Biochemist: One aspartate on this target sits against a pair of basic light-chain residues in the starting model, and it stands out more than anything else at the site. The target is a PTS EIIB type-3 domain-containing protein from the Terrabacteria group, and the binder is an antibody Fv.

Target sequence: MSTSLLVEKMQRAANEKGIDVHIWAVNANEISEQVKKADVVLLGPQARYARDQIMKFVGDTPCELISMRDYGMMDGESVLEHALSLIQ

Starting heavy and light variable domains: VH: QVKLVESGGGVVQPGRSLRLSCEASGFTVYDFGMHWVRQAPGKGLEWVAVILEGTDQTYYADSVKGRFTISRDNSKNTVFMQMDSLRAEDTAVYYCHRPVGGGIELKDYWGQGTLVTVSS VL: DIQMTQSPSTLSASVGDRVTITCRASQSIYRLLAWYQQKAGKAPKLLIYKASRLSSGVPSRFSGSGSETDFTLTISSLQPDDVATYYCQQTLLAPYTFGQGTKVEIK

In silico complex, binder last:
């Protein structure tokens, strides 16, 4: 699953910069439980069709789609930086 | 209940070594980023080192890099800081710190501090 | 390294006054900033994390605001128990630098 590779690249970028983050992938079924632990939720581009349903469980937690470019390029650093910018 | 207790401070001459310990209870040290923060007498706080949660990845302040080594022993639930080639400017109270983490817990934890005096 | 600059260095105010302490980062740290209180002879204590989130057990007269590079700690009504030194710390990346501190006193 490309999501697992993106998570690995984001974590590698964080480690190289000394940024202390927890990054993990979850199935859509698990999001209602897992969002309680998260500061930001990022959705793969294929999840855009389920966005409205996911938003019901996310509440006030920031939630955005990952850009098609960053996902396609597996640009962990760019995805990480955007995620950090969303933390409220 | 979470508790951090530092030990190993003392008076030493420049160039000597000390090893600080931070014993943790109420949580597993491997599951959290663990930090050392120091404060010279009458001065502000200075971040010194971290060992990241779930890994052995470490980072250091430039002022101590190459001389100090943070580590942990999970079987003893203890974080260490080996301090080599000590200098007068290393004189400080050294705190073990667990910053606020993710999840439900909304609080950080500090030990009481241990004093290191480097004096000729 | 990210430098953190606090202002003012010392602040005197009366009981009941609104107190504002600022902290500026040398580059964007998003909202990854913590505020600590330290009383004489004691370890520091977390007040605010992620710029605006109150730590457990901290009185509601404390609040934090800001993002990117400019951050503020506010005490809405200063109390005698608030006499302490306050530090900001960027929590984005190592080295996790502190500001130089602000000593708050009562007139």
């Amino acid at each position: 699953m490309s999501t697992s590779l993106l998570v690995e690249k984001m974590q590698r970028a964080a480690n190289e910069k000394g940024i202390d983050v927890h990054i993990w992938a979850v199935n859509a079924n698990e999001i209602s439980e897992q969002v309680k632990k998260a500061d930001v939720v990022l959705l793969g581009p294929q999840a855009r069709y389920a966005r409205d349903q996911i938003m019901k469980f996310v509440g006030d937690t920031p939630c955005e789609l990952i850009s098609m470019r960053d996902y396609g390029m597996m640009d962990g650093e760019s995805v990480l930086e955007h995620a950090l910018s969303l933390i409220q | 209940q979470v508790k951090l207790v530092e030990s190993g401070g003392g008076v030493v001459q420049p160039g000597r070594s000390l090893r600080l310990s931070c014993e943790a209870s109420g949580f597993t040290v491997y599951d959290f980023g663990m930090h050392w923060v120091r404060q010279a007498p009458g001065k502000g706080l200075e971040w010194v080192a971290v060992i990241l949660e779930g890994t052995d990845q470490t980072y250091y302040a430039d002022s101590v890099k190459g001389r100090f080594t943070i580590s942990r022993d999970n079987s003893k639930n203890t974080v260490f800081m080996q301090m080599d080639s000590l200098r007068a400017e290393d004189t400080a109270v050294y705190y073990c710190h667990r910053p606020v983490g993710g999840g439900i817990e909304l609080k950080d934890y500090w030990g009481q501090g241990t004093l290191v005096t480097v004096s000729s | 390294d990210i430098q953190m600059t606090q202002s003012p260095s010392t602040l005197s105010a009366s009981v009941g006054d609104r107190v504002t302490i600022t902290c500026r980062a040398s580059q964007s740290i998003y909202r990854l900033l913590a505020w600590y209180q330290q009383k004489a002879g004691k370890a520091p204590k977390l007040l605010i994390y992620k710029a605006s989130r109150l730590s457990s057990g901290v009185p509601s007269r404390f609040s934090g605001s800001g993002s990117e590079t400019d951050f503020t700690l506010t005490i809405s009504s200063l109390q005698p128990d608030d006499v302490a030194t306050y530090y900001c710390q960027q929590t984005l990346l190592a080295p996790y630098t502190f500001g130089q501190g602000t000593k708050v006193e009562i007139k």

Biochemist: Which aspartate is it, and what surrounds it?

Structural biologist: It is D39, in salt bridges with L:K50 and L:R53. Binder residues carry H: or L:, target residues carry no prefix, and numbering simply runs along each chain. The light chain also covers the target's C-terminal end, around L84 to Q88, while both chains reach the loop from G18 to D20. All structures and binding outcomes here come from computation; none has been measured.

Biochemist: The first change is L:L93K, in CDR-L3. How does it fare?

Structural biologist: The modelled interaction gets stronger, so lysine is carried forward. L:L93 rests on I19, and L:K93 still does. Nearby, the side chain of L:Y96, already bonded to the backbone of G18, gains a hydrogen bond to the backbone of D20. That may contribute, but the contacts only partly explain the gain.

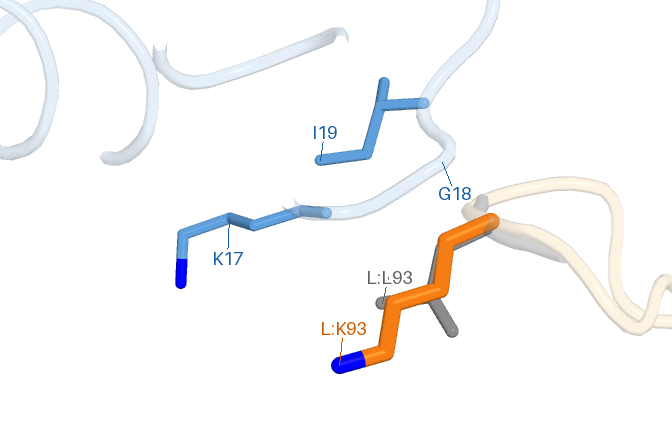
L:L93K beside K17, G18 and I19, with the old side chain in gray, the new one in orange and the target's residues in blue. In every panel, a dashed line is a polar contact in that particular model; the description keeps to bonds found in a majority of the models.

Biochemist: Next is H:G102D, in CDR-H3.

Structural biologist: Computed binding goes down, and the running best keeps its glycine. H:G102 only skims K37 and D39. With aspartate the model gives no dependable placement, so any new contacts can't be read. One plausible inference is that a negative charge near D39 is unwelcome.

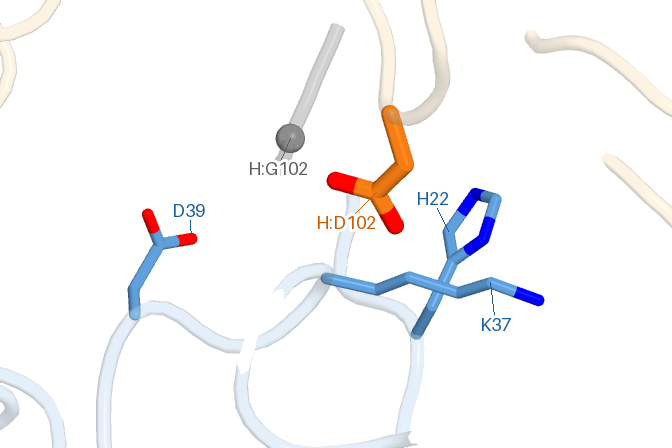
H:G102D near H22, K37 and D39.

Biochemist: Now L:R31N, in CDR-L1.

Structural biologist: This one is predicted to destabilize the complex by a large margin, so it is dropped. The arginine side chain hydrogen-bonds to the backbone of I87 and lies against Q88. Asparagine is shorter and uncharged, and probably can't replace both contacts, though its own pose is too uncertain to show what it does instead.

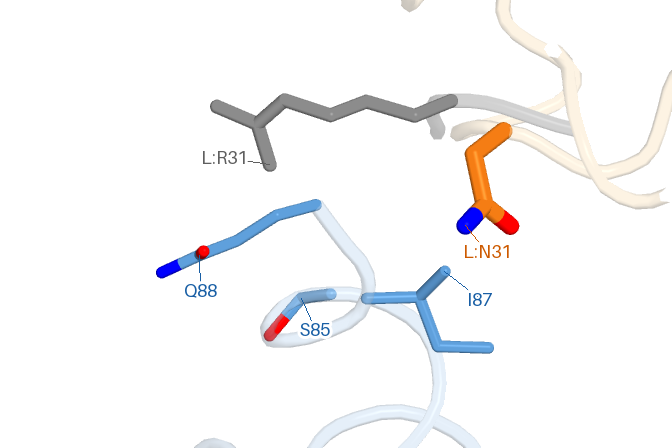
L:R31N near S85, I87 and Q88.

Biochemist: What about L:Y96L, in CDR-L3?

Structural biologist: Computed binding falls sharply, and tyrosine stays. Its side chain hydrogen-bonds to the backbone of G18 and D20. Leucine has no polar group with which to make those bonds, which is the likely reason. The model settles on no reliable arrangement for it.

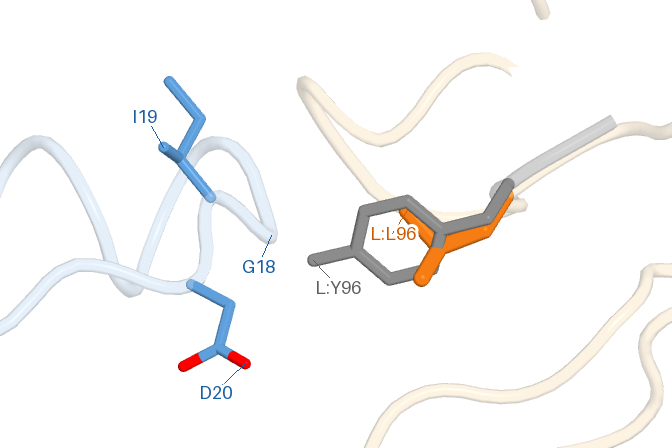
L:Y96L near G18, I19 and D20.

Biochemist: The next round combines H:Y59N/L:Y30T/L:K50I, in CDR-H2, CDR-L1 and CDR-L2.

Structural biologist: The modelled interaction becomes far weaker, and none of the three is kept. Before the change, H:Y59 bonds through its side chain to the backbone of N15 and covers G18, L:Y30 lies on L84 and S85, and L:K50 pairs with D39 while touching I87. Isoleucine can't form that salt bridge, but the round doesn't separate the three changes, and the new pose is unreliable.

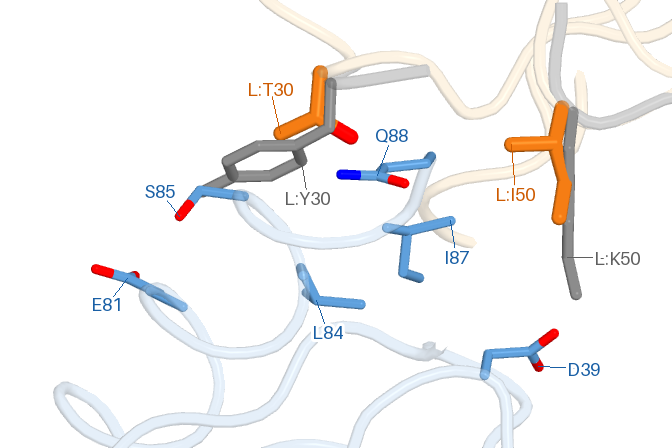
L:K50I and L:Y30T, laid onto the earlier design's pose, near D39, E81, L84, S85, I87 and Q88.

Biochemist: Another combination: H:L52Y/H:Y59L/L:Y30E, in CDR-H2 and CDR-L1.

Structural biologist: It is predicted to destabilize the complex strongly, and the running best is unchanged. H:L52 starts out against D20, while H:Y59 and L:Y30 hold the contacts just described. Leucine at H:59 loses the tyrosine's hydrogen-bonding ability, a likely cost, but blame can't be divided among the three. Their new positions are not well defined.

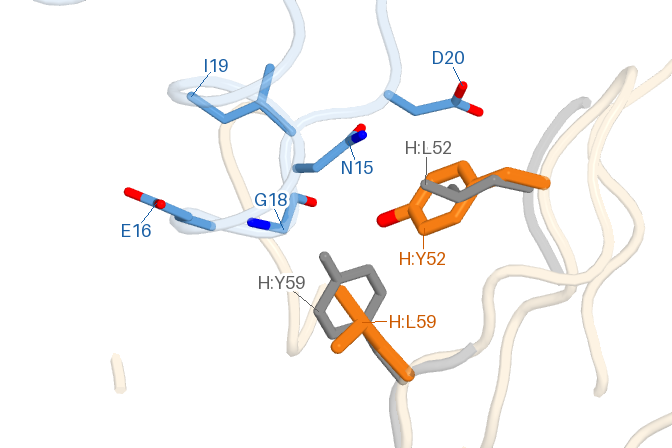
H:L52Y and H:Y59L, laid onto the earlier design's pose, near N15, E16, G18, I19 and D20.

Biochemist: H:G33Y puts a large side chain into CDR-H1. What happens?

Structural biologist: Computed binding drops, and glycine remains. H:G33 comes only marginally close to D20, so little direct contact is at stake. Tyrosine's bulk may be hard to accommodate here, but without a trustworthy pose that stays a guess.

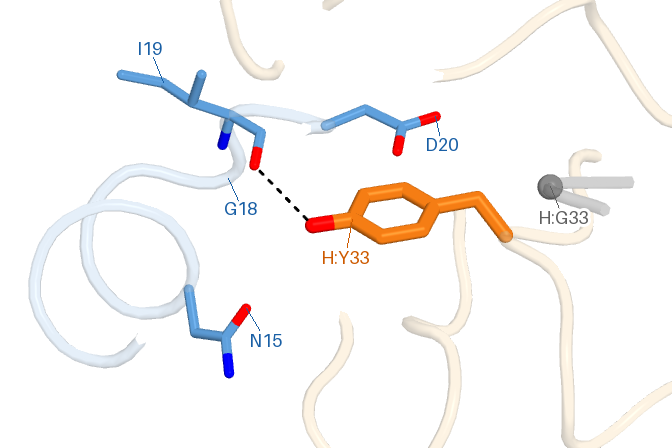
H:G33Y near N15, G18, I19 and D20.

Biochemist: And the small trim H:L52V, in CDR-H2?

Structural biologist: The modelled interaction gets weaker, so leucine stays. H:L52 sits against D20, and valine, being smaller, may cover it less well. The model doesn't place the valine confidently enough to confirm that.

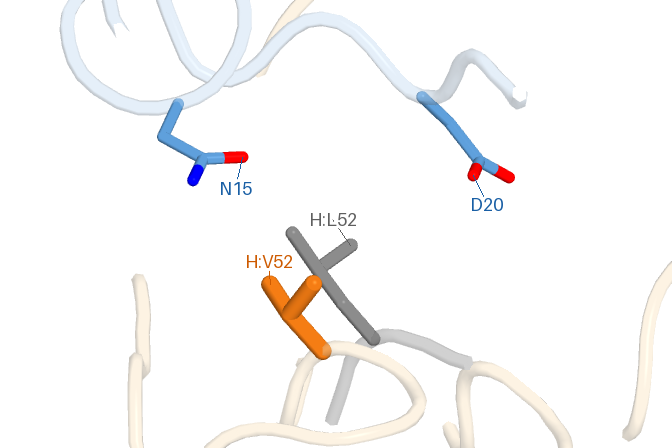
H:L52V near N15 and D20.

Biochemist: The next round is H:I104D/L:R31Y/L:K93D, in CDR-H3, CDR-L1 and CDR-L3.

Structural biologist: Predicted binding is much weaker, and all three are set aside. H:I104 just grazes K36, L:R31 holds I87 and Q88, and L:K93 rests on I19. Tyrosine at L:31 gives up arginine's positive charge, which may matter, but the changes arrive together and the resulting pose is unclear.

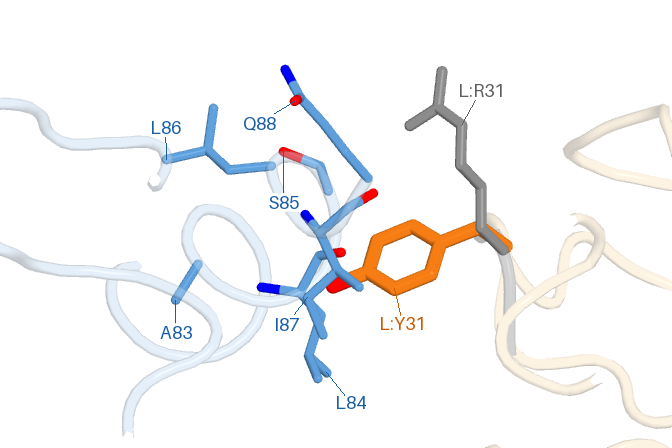
L:R31Y, laid onto the earlier design's pose, near A83, L84, S85, L86, I87 and Q88.

Biochemist: L:R53E reverses a charge in CDR-L2.

Structural biologist: Computed binding goes down by a wide margin, and arginine is retained. L:R53 forms a salt bridge with D39 and a side-chain hydrogen bond to the backbone of Q88. Glutamate would set one negative charge against another, the likeliest reason for the loss. No secure pose shows where it goes.

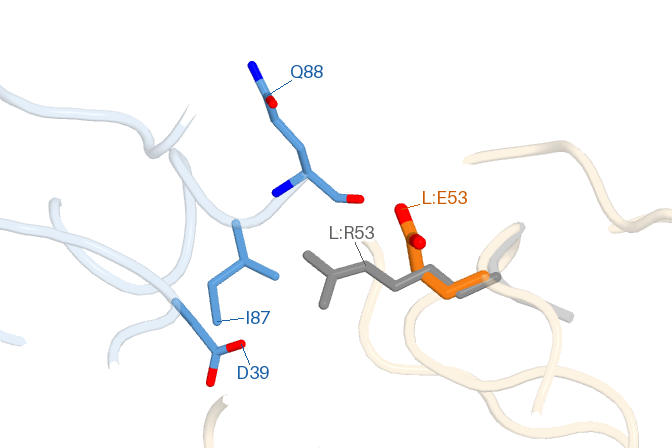
L:R53E near D39, I87 and Q88.

Biochemist: L:Y96 comes up again, this time as L:Y96P.

Structural biologist: It is predicted to destabilize the complex severely, so tyrosine stays. As with leucine, proline's side chain can't make the hydrogen bonds that tyrosine makes to the backbone of G18 and D20. Its modelled position is again too uncertain to interpret.

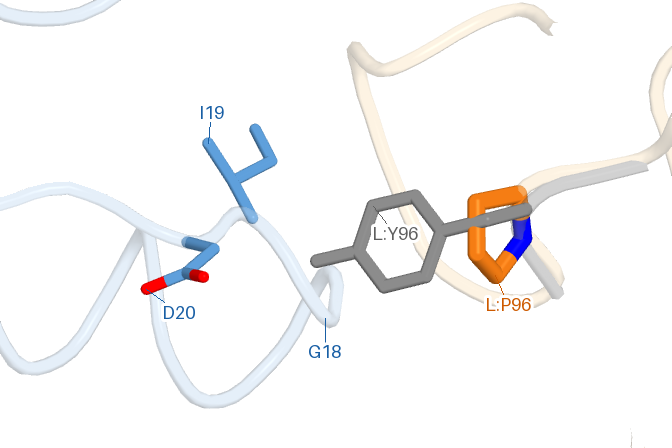
L:Y96P near G18, I19 and D20.

Biochemist: Now H:E53R, in CDR-H2.

Structural biologist: The modelled interaction gets much stronger, and arginine joins the running best. H:E53 places its negative charge near D20, also negative; H:R53 forms a salt bridge with it. Replacing repulsion with attraction is the natural inference. The side chain of H:Y59 also gains hydrogen bonds to the backbone of E16 and G18, and H:G102 gains a backbone-to-backbone bond with D20. In exchange, H:L52 leaves D20 and L:L92 leaves I19.

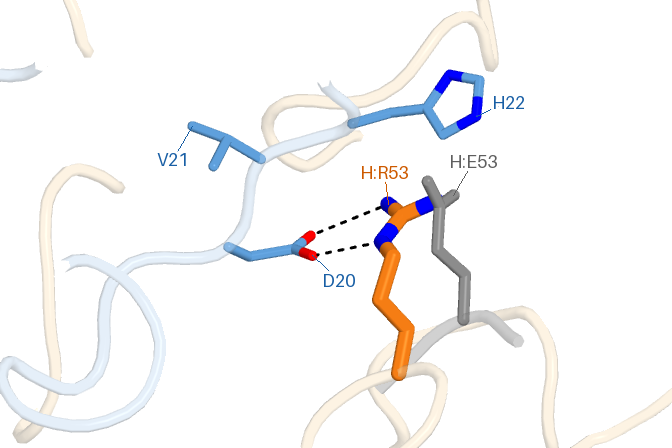
H:E53R near D20, V21 and H22.

Biochemist: L:A94K, in CDR-L3?

Structural biologist: Computed binding collapses, and alanine is kept. L:A94 bonds backbone to backbone with G18. Lysine has a backbone too, so the likelier problem is its long, charged side chain in a close-fitting spot. The model can't settle its pose.

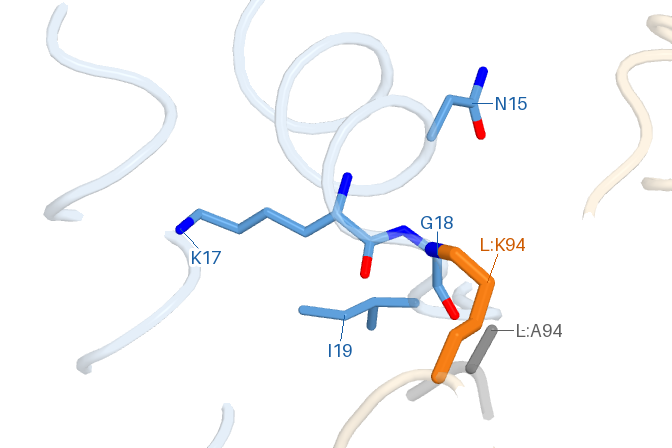
L:A94K, laid onto the earlier design's pose, near N15, K17, G18 and I19.

Biochemist: L:R53 returns, now as L:R53S.

Structural biologist: Predicted binding is weaker, and the running best keeps arginine. Serine only brushes Q88, and the D39 salt bridge is gone; being short and uncharged, it can't restore it. Elsewhere H:L52 returns to D20, H:R53 touches H22 and L:K50 reaches I87, but H:G102 loses its backbone hydrogen bonds to D20 and H22.

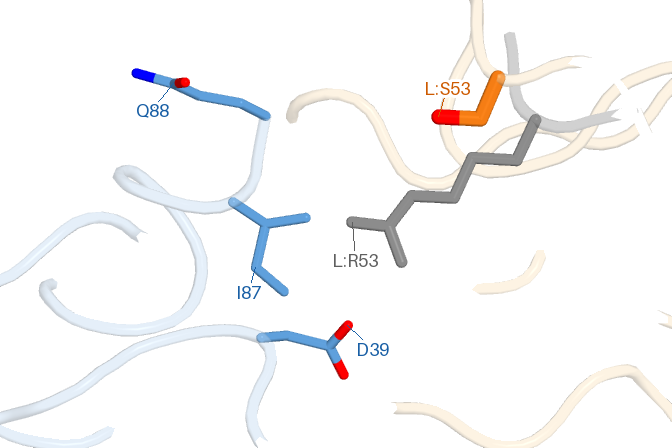
L:R53S near D39, I87 and Q88.

Biochemist: Then H:R53Q/H:G102W/H:L106S, in CDR-H2 and CDR-H3.

Structural biologist: The combination is predicted to stabilize the complex further, and all three changes are carried forward. H:R53 gives up its salt bridge with D20. In its place, H:Q53 packs on D20 and bonds to it through its own backbone, while its side chain bonds to the backbone of V21 and to H22. H:G102 loses its backbone bonds to D20 and H22, but H:W102 lies across H22, W24 and K37, a broad aromatic surface that plausibly helps. H:106 has no steady target contact before or after. The gain belongs to the set, not to any one member.

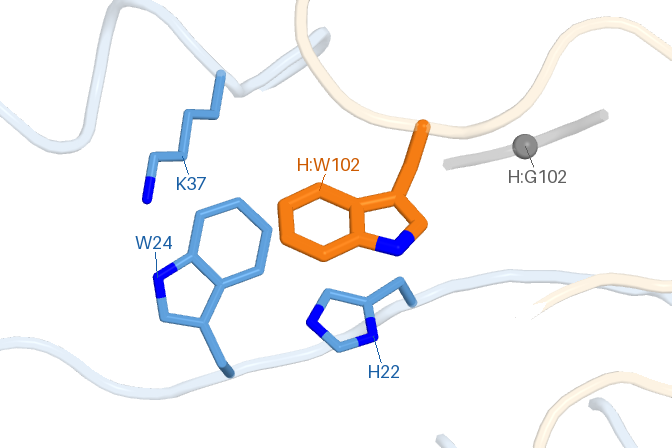
H:G102W near H22, W24 and K37, with the old binder laid onto the new pose.

Biochemist: So which design finishes as the overall best?

Structural biologist: This last one, with L:L93K, H:E53Q, H:G102W and H:L106S relative to the start. Its computed binding is far stronger than the starting design's.

Final heavy and light variable domains: VH: QVKLVESGGGVVQPGRSLRLSCEASGFTVYDFGMHWVRQAPGKGLEWVAVILQGTDQTYYADSVKGRFTISRDNSKNTVFMQMDSLRAEDTAVYYCHRPVGWGIESKDYWGQGTLVTVSS VL: DIQMTQSPSTLSASVGDRVTITCRASQSIYRLLAWYQQKAGKAPKLLIYKASRLSSGVPSRFSGSGSETDFTLTISSLQPDDVATYYCQQTLKAPYTFGQGTKVEIK

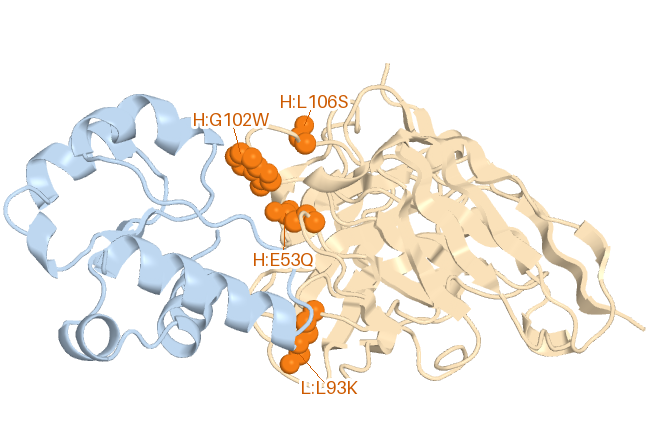
The whole final complex, with the target in pale blue, the binder in pale orange and the side chains that differ from the start as orange spheres.

Biochemist: What does this target want from a binder?

Structural biologist: The predictions favor a positive charge facing D39. At L:53 arginine outperforms both serine and glutamate; L:K50 makes the same kind of pairing, though its loss is seen only in a combination. Near D20, they favor avoiding a negative side chain at H:53: arginine improves on glutamate, and glutamine works within a successful set.

At L:96, keep tyrosine for its hydrogen bonds to the target's backbone, since leucine and proline both fail in the model. H:Y59 appears to play a similar role, but it changes only alongside others. At L:31, arginine suits the I87 and Q88 end better than asparagine. L:Y30 and L:L32 cover neighboring residues, with less evidence about what could replace them.

Keep L:94 and H:33 small, and prefer leucine to valine at H:52. At H:102, avoid aspartate; tryptophan looks promising against H22, W24 and K37, though it is never tested alone. Lysine at L:93 is favored over leucine, for reasons the contacts leave partly open.